The target is a bacterial Holliday junction resolvase.

Target sequence: MNAKRKGTRNEHRSRRLLETAGYCVTRAAGSLGAWDLIGVSATDFVLVQCKSNRAPAPAERETLAAFPCPANCKRLVHVWHDRQRWPEVREL

Starting binder sequence: EEAEKIAKEFFSILKELAKEVAKRFKKKLKKAKSSEELKEVAKEYAKIPKNLAKVTKDLYKLFKELFKKEGGSAEEFDKLYKEQ

Backbone model:
């Protein structure tokens, strides 16, 4: 599976997990930087970056963590590894 | 030009989130089989749009600052928002 198809598949997998957890989810626009998904629930709001195989490098993680987050917002990274059914979830 | 793109992205996110909220509630209404289940759907329907309104205010501020950073004016952004 090429990197583009893997990234798209993992984004869909993350979307489904968030929907099951009670979020209404859409794709983030390019103006939101490196975020792939945005979700809103009854209680909170999430920005999610979907990664394949590797967590964000320290510089990338720092950039994500510094992103101005609206009130009641969680910044999440979903790291999808090959042959795993669930992602590694990191809150920044 | 970049400022215009930023405004369009903001409105698109709001539109898509509103669509997703409506879709979730339509789906839940179809699955509800009792008056008790309908009451629970109504409670969720009240909470999610209320939270979306709070998020919208925060996203408005964020995208307005991005719009200004790219050469737009605050007044121009406010006008575009009111026209939506």

All structures and effects on binding described here are computed predictions, not experimental measurements.

## Variant 1: E20D/L62F

Binder E20 forms a salt bridge with target R15, packs on C24 and lies near the like-charged E19, while binder L62 touches target F67. The variant ranks level with the starting design, which remains the current lead. The shorter D20 trades the salt bridge for a hydrogen bond to target T26, and F62 rests on target P68. Gains and losses may offset each other.

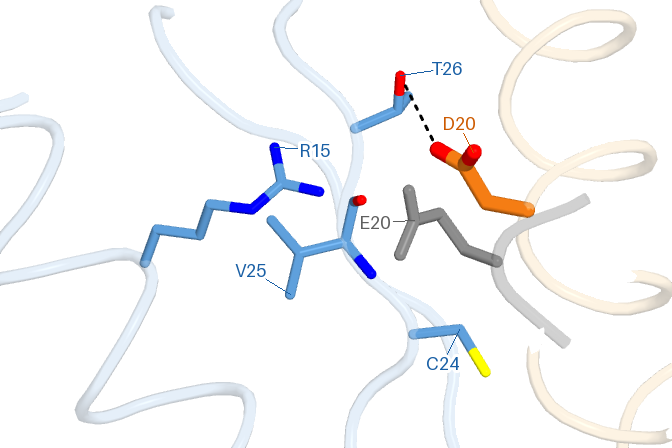
E20D beside target R15, C24 and T26, with the old side chain in gray, the new one in orange and target residues in blue. Throughout, dashed lines are the polar contacts of just the one model drawn; the text goes by what most predictions agree on, which may be fewer bonds.

## Variant 2: V21F/N51Y

Binder V21 touches target C24. Binder N51 hydrogen-bonds to the backbone of target S41 and D44 and packs on A42. The variant is expected to be a much weaker binder, and no reliable complex is predicted. Added bulk or the loss of the asparagine's hydrogen bonds could be responsible.

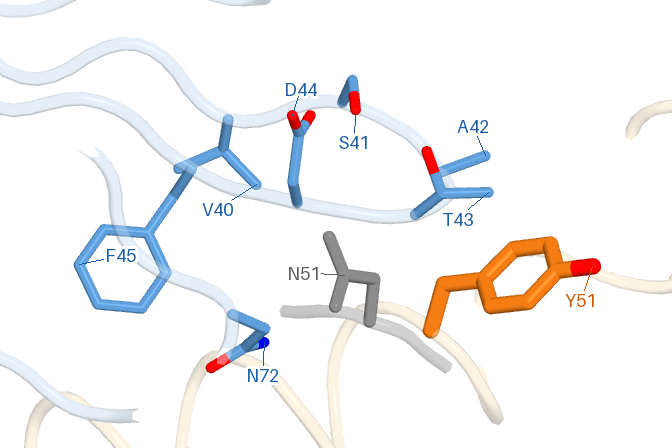
N51Y and the target segment from V40 to F45.

## Variant 3: N51K

This mutation changes only binder N51, the partner of the target backbone at S41 and D44. It ranks far lower, again without a dependable binding pose. Asparagine's short amide can both donate and accept hydrogen bonds, and a long, charged lysine probably cannot reproduce its fit against this loop.

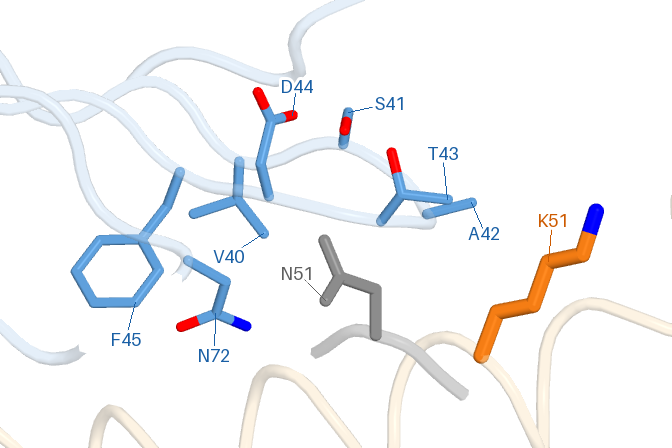
N51K with target S41, A42, T43 and D44.

## Variant 4: E9V

Binder E9 packs on target A29 and S31 and hydrogen-bonds to S31, including its backbone. The variant is expected to be a stronger binder and becomes the current lead. V9 gives up those hydrogen bonds and packs on target S31 and L32. Nearby, binder I6 reaches target F67, and binder F10 gains target L32 and I38. Valine may let this end of helix 1 settle onto the hydrophobic surface.

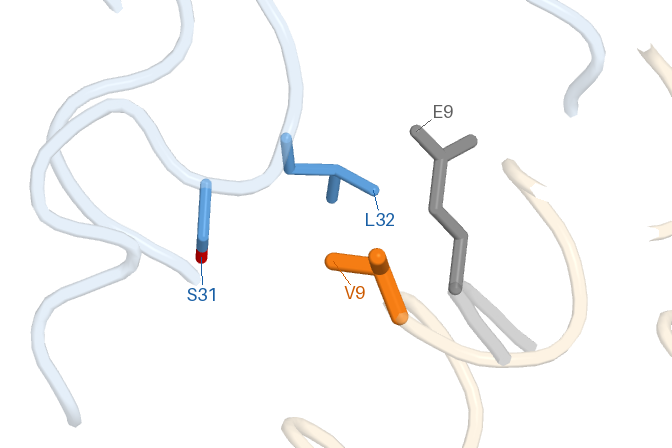
E9V near target S31 and L32, with the old binder superimposed on the new pose.

## Variant 5: L14P/E16A

Binder L14 packs on target F45, whereas binder E16 only grazes target T26. The pair ranks lower than the current lead. A16 remains marginal, P14 has no lasting target contact, and binder I6 and F10 lose the packing gained with E9V. Proline is the likelier cause, since it disrupts helical hydrogen bonding, although neither mutation is tested alone.

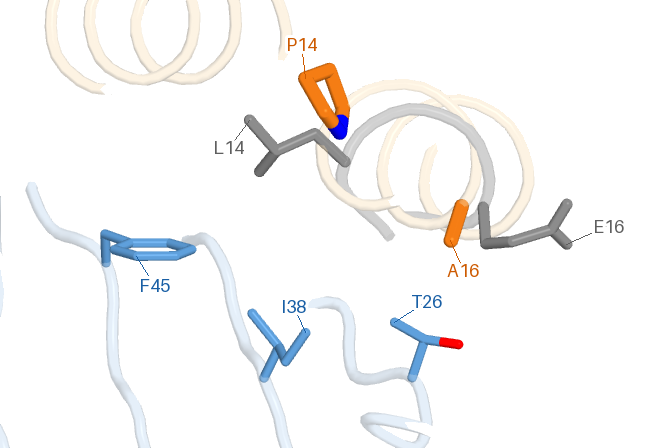
L14P/E16A with target T26, I38 and F45.

## Variant 6: F10M

Binder F10 sits among target L32, I38, F45, L47 and F67. The ranking is essentially unchanged, and the lead keeps F10. M10 retains only L32 and F67 from that group, which suggests that a flexible hydrophobic side chain can serve here despite its narrower coverage.

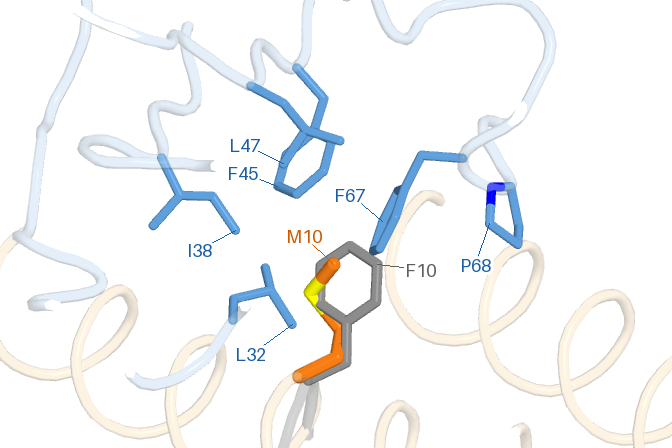
F10M among target L32, I38, F45, L47 and F67.

## Variant 7: V9D/I13V

Binder V9 touches target S31 and L32, and binder I13 touches target A28, L32 and I38. A weaker binder is expected from this combination. D9 hydrogen-bonds to target S31 as the original glutamate did, and the smaller V13 packs on target A29 and I38. Binder positions 9, 10 and 13 all lose target L32, so reduced hydrophobic packing is a plausible cause.

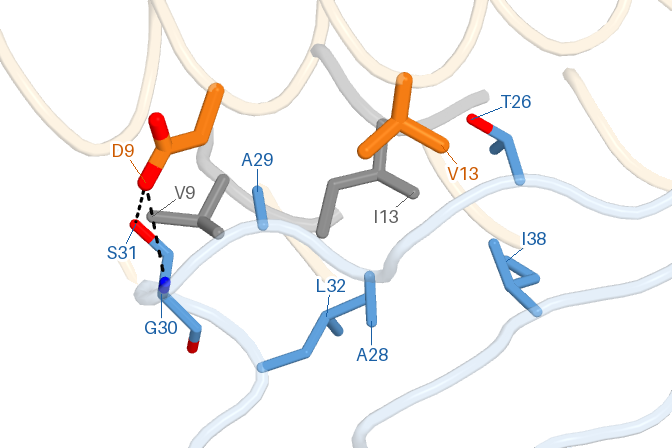
V9D/I13V with target A28, A29, S31, L32 and I38.

## Variant 8: E20D/V55Y

In the current lead, binder E20 pairs with target R15, and binder V55 packs on target F45. This variant ranks lower. D20 makes only glancing contact with the target. Y55 reaches beyond F45 to target P70 and C73, but binder F10 loses target F45 and binder N51 loses packing on target A42 and T43. Because E20D was tolerated in variant 1, crowding by the tyrosine is the more likely explanation.

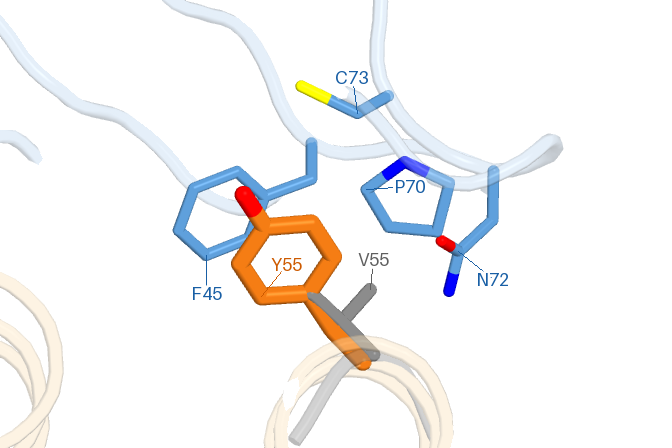
V55Y with target F45, P70 and C73.

## Variant 9: K47F/V55W

Aromatic residues replace binder K47, which touches target A42, and binder V55, which touches target F45. The variant ranks far below the current lead. F47 keeps the A42 contact and W55 spans target F45, P70 and C73, while binder F10 and L14 both lose target F45. As with tyrosine, a large ring at position 55 may displace other packing, though K47F could also contribute.

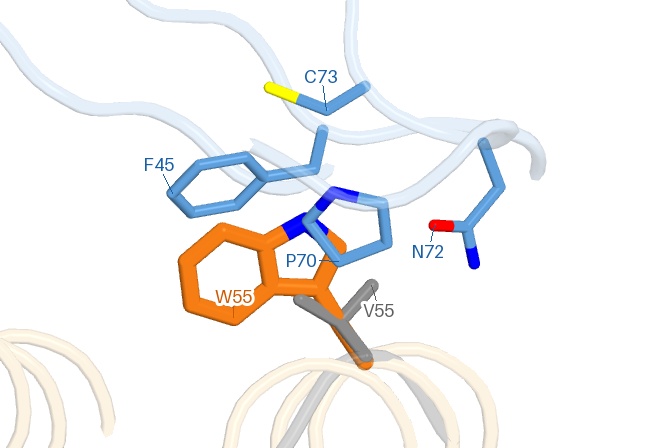
V55W with target F45, P70 and C73.

## Variant 10: E1Q/F63Y

Binder E1, at the N-terminus, has no persistent target contact, and binder F63 now packs on target P68. The variant ranks higher, and both mutations enter the current lead. Q1 also stays off the target. Y63 keeps the packing and adds a hydrogen bond to the P68 backbone, while binder R24 gains a salt bridge with target E19. The tyrosine hydroxyl is the likelier source of the improvement, but it is not isolated.

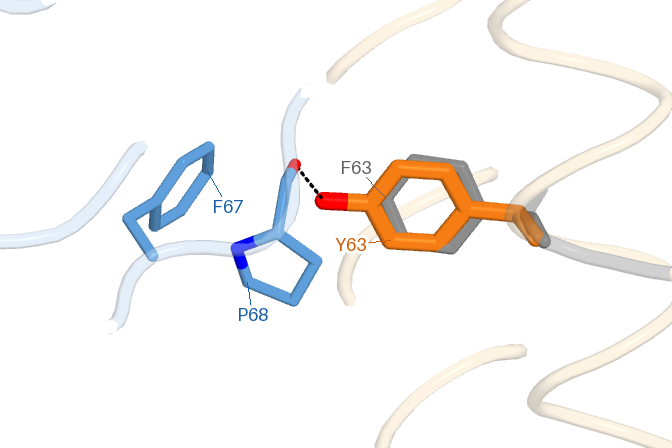
F63Y beside target F67 and P68.

## Variant 11: L17E

Binder L17 lies across the target strand residues C24, V25, T26 and V40. With glutamate, the design is expected to be a much weaker binder. E17 retains only V40, and binder R24 loses its salt bridge with target E19. Burying a carboxylate against this largely nonpolar surface is probably costly.

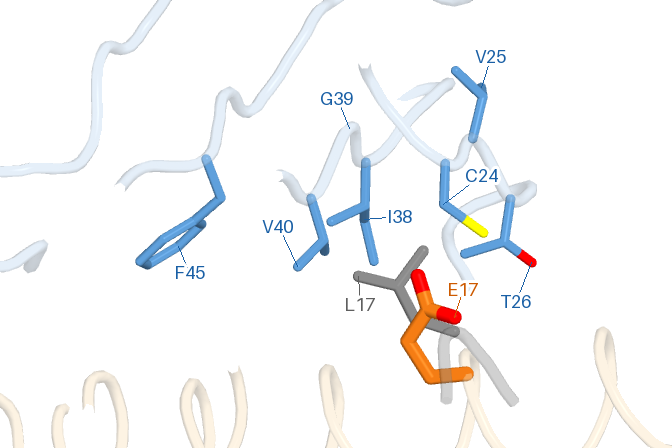
L17E over target C24, V25, T26 and V40.

## Variant 12: V9Y/L17F

Binder V9 contacts target S31 and L32, while binder L17 covers target C24, V25, T26 and V40. The result ranks about even with the current lead and is not carried forward. Y9 touches only S31, whereas F17 keeps the leucine's contacts and adds target I38. Position 17 appears to accept a larger side chain that remains hydrophobic, although opposing effects of the two mutations cannot be excluded.

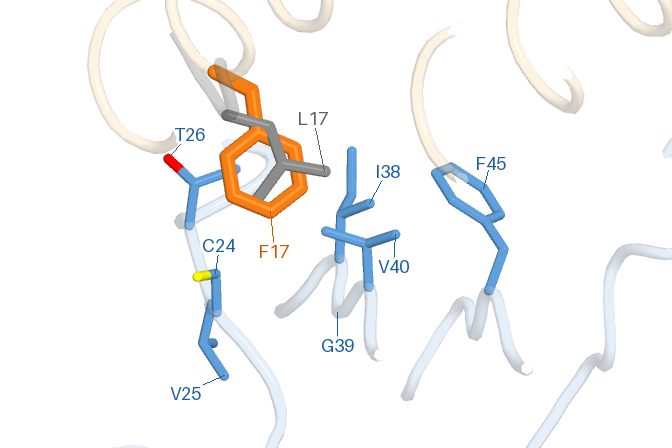
L17F over target C24, V25, T26, I38 and V40.

## Variant 13: D58N/Y63F

Binder D58 packs on target P70 and hydrogen-bonds to N72, and binder Y63 hydrogen-bonds to the backbone of target P68. The ranking falls sharply. Both hydrogen bonds disappear: N58 keeps only P70, and F63 moves to target L32, which binder V9 and F10 no longer touch. These polar contacts may help position the whole binder, but their individual contributions are unresolved.

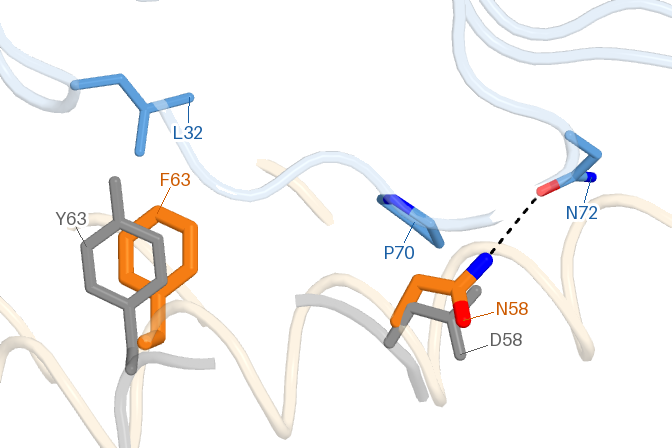
D58N/Y63F with target L32, P70 and N72, with the old binder superimposed on the new pose.

## Variant 14: V9D

Aspartate replaces binder V9, the neighbor of target S31 and L32, this time as a single mutation. The variant is expected to be a weaker binder than the current lead. D9 packs on target A29 and S31 and hydrogen-bonds to S31, but binder I6 loses target F67, and binder F10 loses target L32 and F45. In this background, the hydrogen bonds apparently do not compensate for the lost packing.

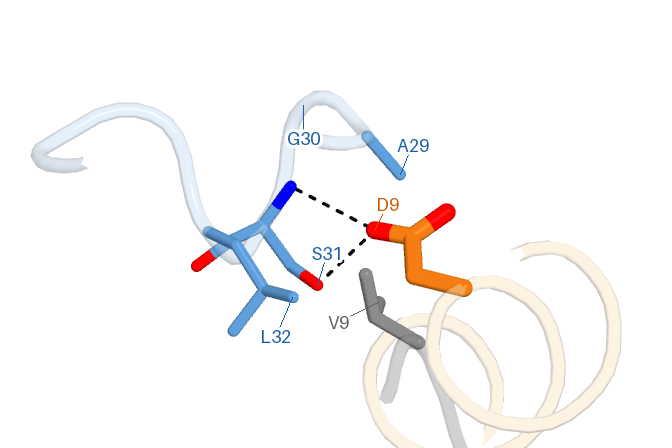
V9D beside target A29, S31 and L32.

## Variant 15: V21I/L59I

Binder V21 touches target C24, and binder L59 now touches target P70. This variant ranks higher and becomes the current lead. Both isoleucines keep those contacts, with I21 also reaching target V40 and I59 also reaching target F45. Modest changes in size and branching probably fill the hydrophobic interface better, and either mutation or both could be responsible.

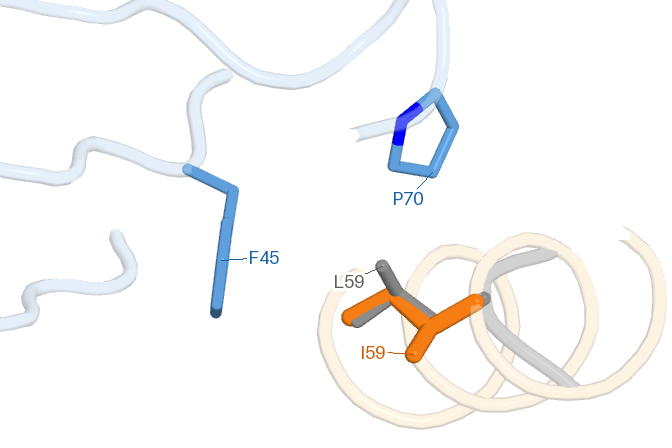
L59I with target F45 and P70.

## Variant 16: V9D/Y81W

Binder V9 still packs on target S31 and L32, while binder Y81, in helix 3, makes no regular contact with the target. The ranking shows no clear change, so the lead is retained. D9 again hydrogen-bonds to target S31, and W81 stays off the interface. This time binder I6 and F10 keep their packing, and binder L17 gains target I38 and F45. The cost of aspartate thus seems to depend on context, perhaps on the new isoleucines, although an indirect effect of W81 is possible.

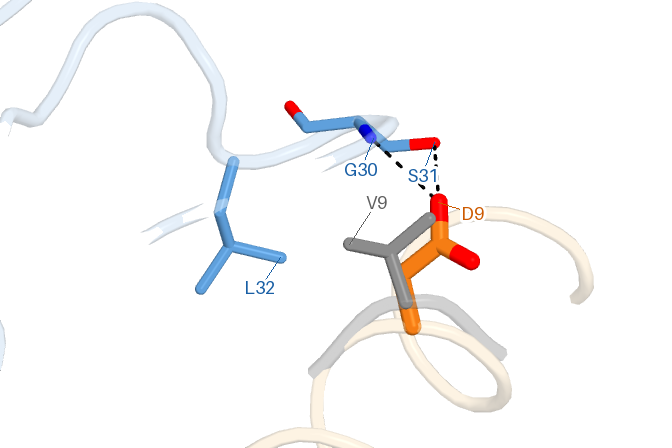
V9D beside target G30, S31 and L32.

## Variant 17: L62Y

Binder L62 rests on the target loop at P68, C69 and P70. The variant ranks about the same as the current lead and is not adopted. Y62 covers the same residues without adding a hydrogen bond. Together with L62F in variant 1, this suggests that the site has room for a ring but gains little from it.

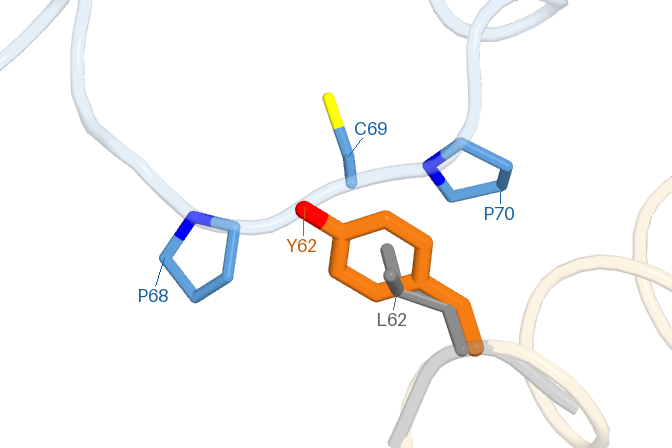
L62Y against target P68, C69 and P70.

## Variant 18: N51L/L52Y

Binder N51 packs on target V40 and A42 and hydrogen-bonds to the backbone of S41 and D44. Binder L52 only brushes target V40 and F45. A much weaker binder is expected, and the prediction yields no trustworthy pose. Leucine is close to asparagine in size but cannot make its hydrogen bonds, a likely cause given the earlier changes at position 51. The bulk of Y52 may also contribute.

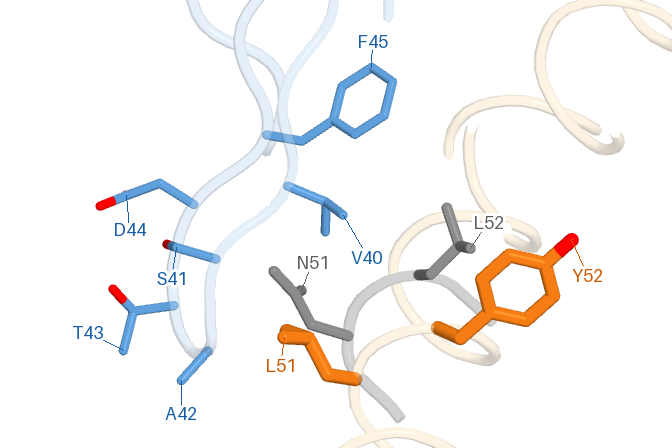
N51L/L52Y with target V40 to F45, with the variant superimposed on the earlier design's pose.

## Final design

The best design is variant 15, which carries E1Q/E9V/V21I/L59I/F63Y. It ranks far higher than the starting design, and its interface is predicted with confidence.

Final binder sequence: QEAEKIAKVFFSILKELAKEIAKRFKKKLKKAKSSEELKEVAKEYAKIPKNLAKVTKDIYKLYKELFKKEGGSAEEFDKLYKEQ

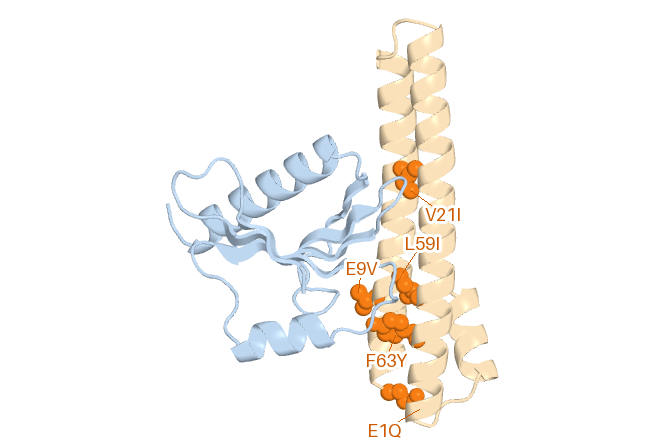
The final complex, with the target in pale blue, the binder in pale orange and side chains that differ from the start as orange spheres.

## What the target favors

The predictions favor hydrophobic side chains along binder helix 1. I6, V9, F10, I13 and L14 together cover target L32, I38, F45 and F67, while L17 and I21 cover target C24, T26 and V40. Position 10 tolerates methionine, and position 17 appears to tolerate phenylalanine. On helix 2, compact aliphatic residues at 55 and 59 suit target F45, and position 62 accepts leucine or an aromatic ring against the target's P68 to P70 loop.

Among polar contacts, the predictions most clearly favor binder N51 against the backbone of target S41 and D44, since every variant that replaces it loses a reliable pose. They also support keeping binder Y63 and D58, which hydrogen-bond to the target's P68 backbone and N72 side of the same loop, respectively. The salt bridge from binder E20 to target R15 appears less critical.

The predictions disfavor glutamate at binder position 17 and, in most backgrounds, an acidic residue at position 9. Proline at 14 and large rings at 55 are also best avoided, although both are seen only alongside other mutations.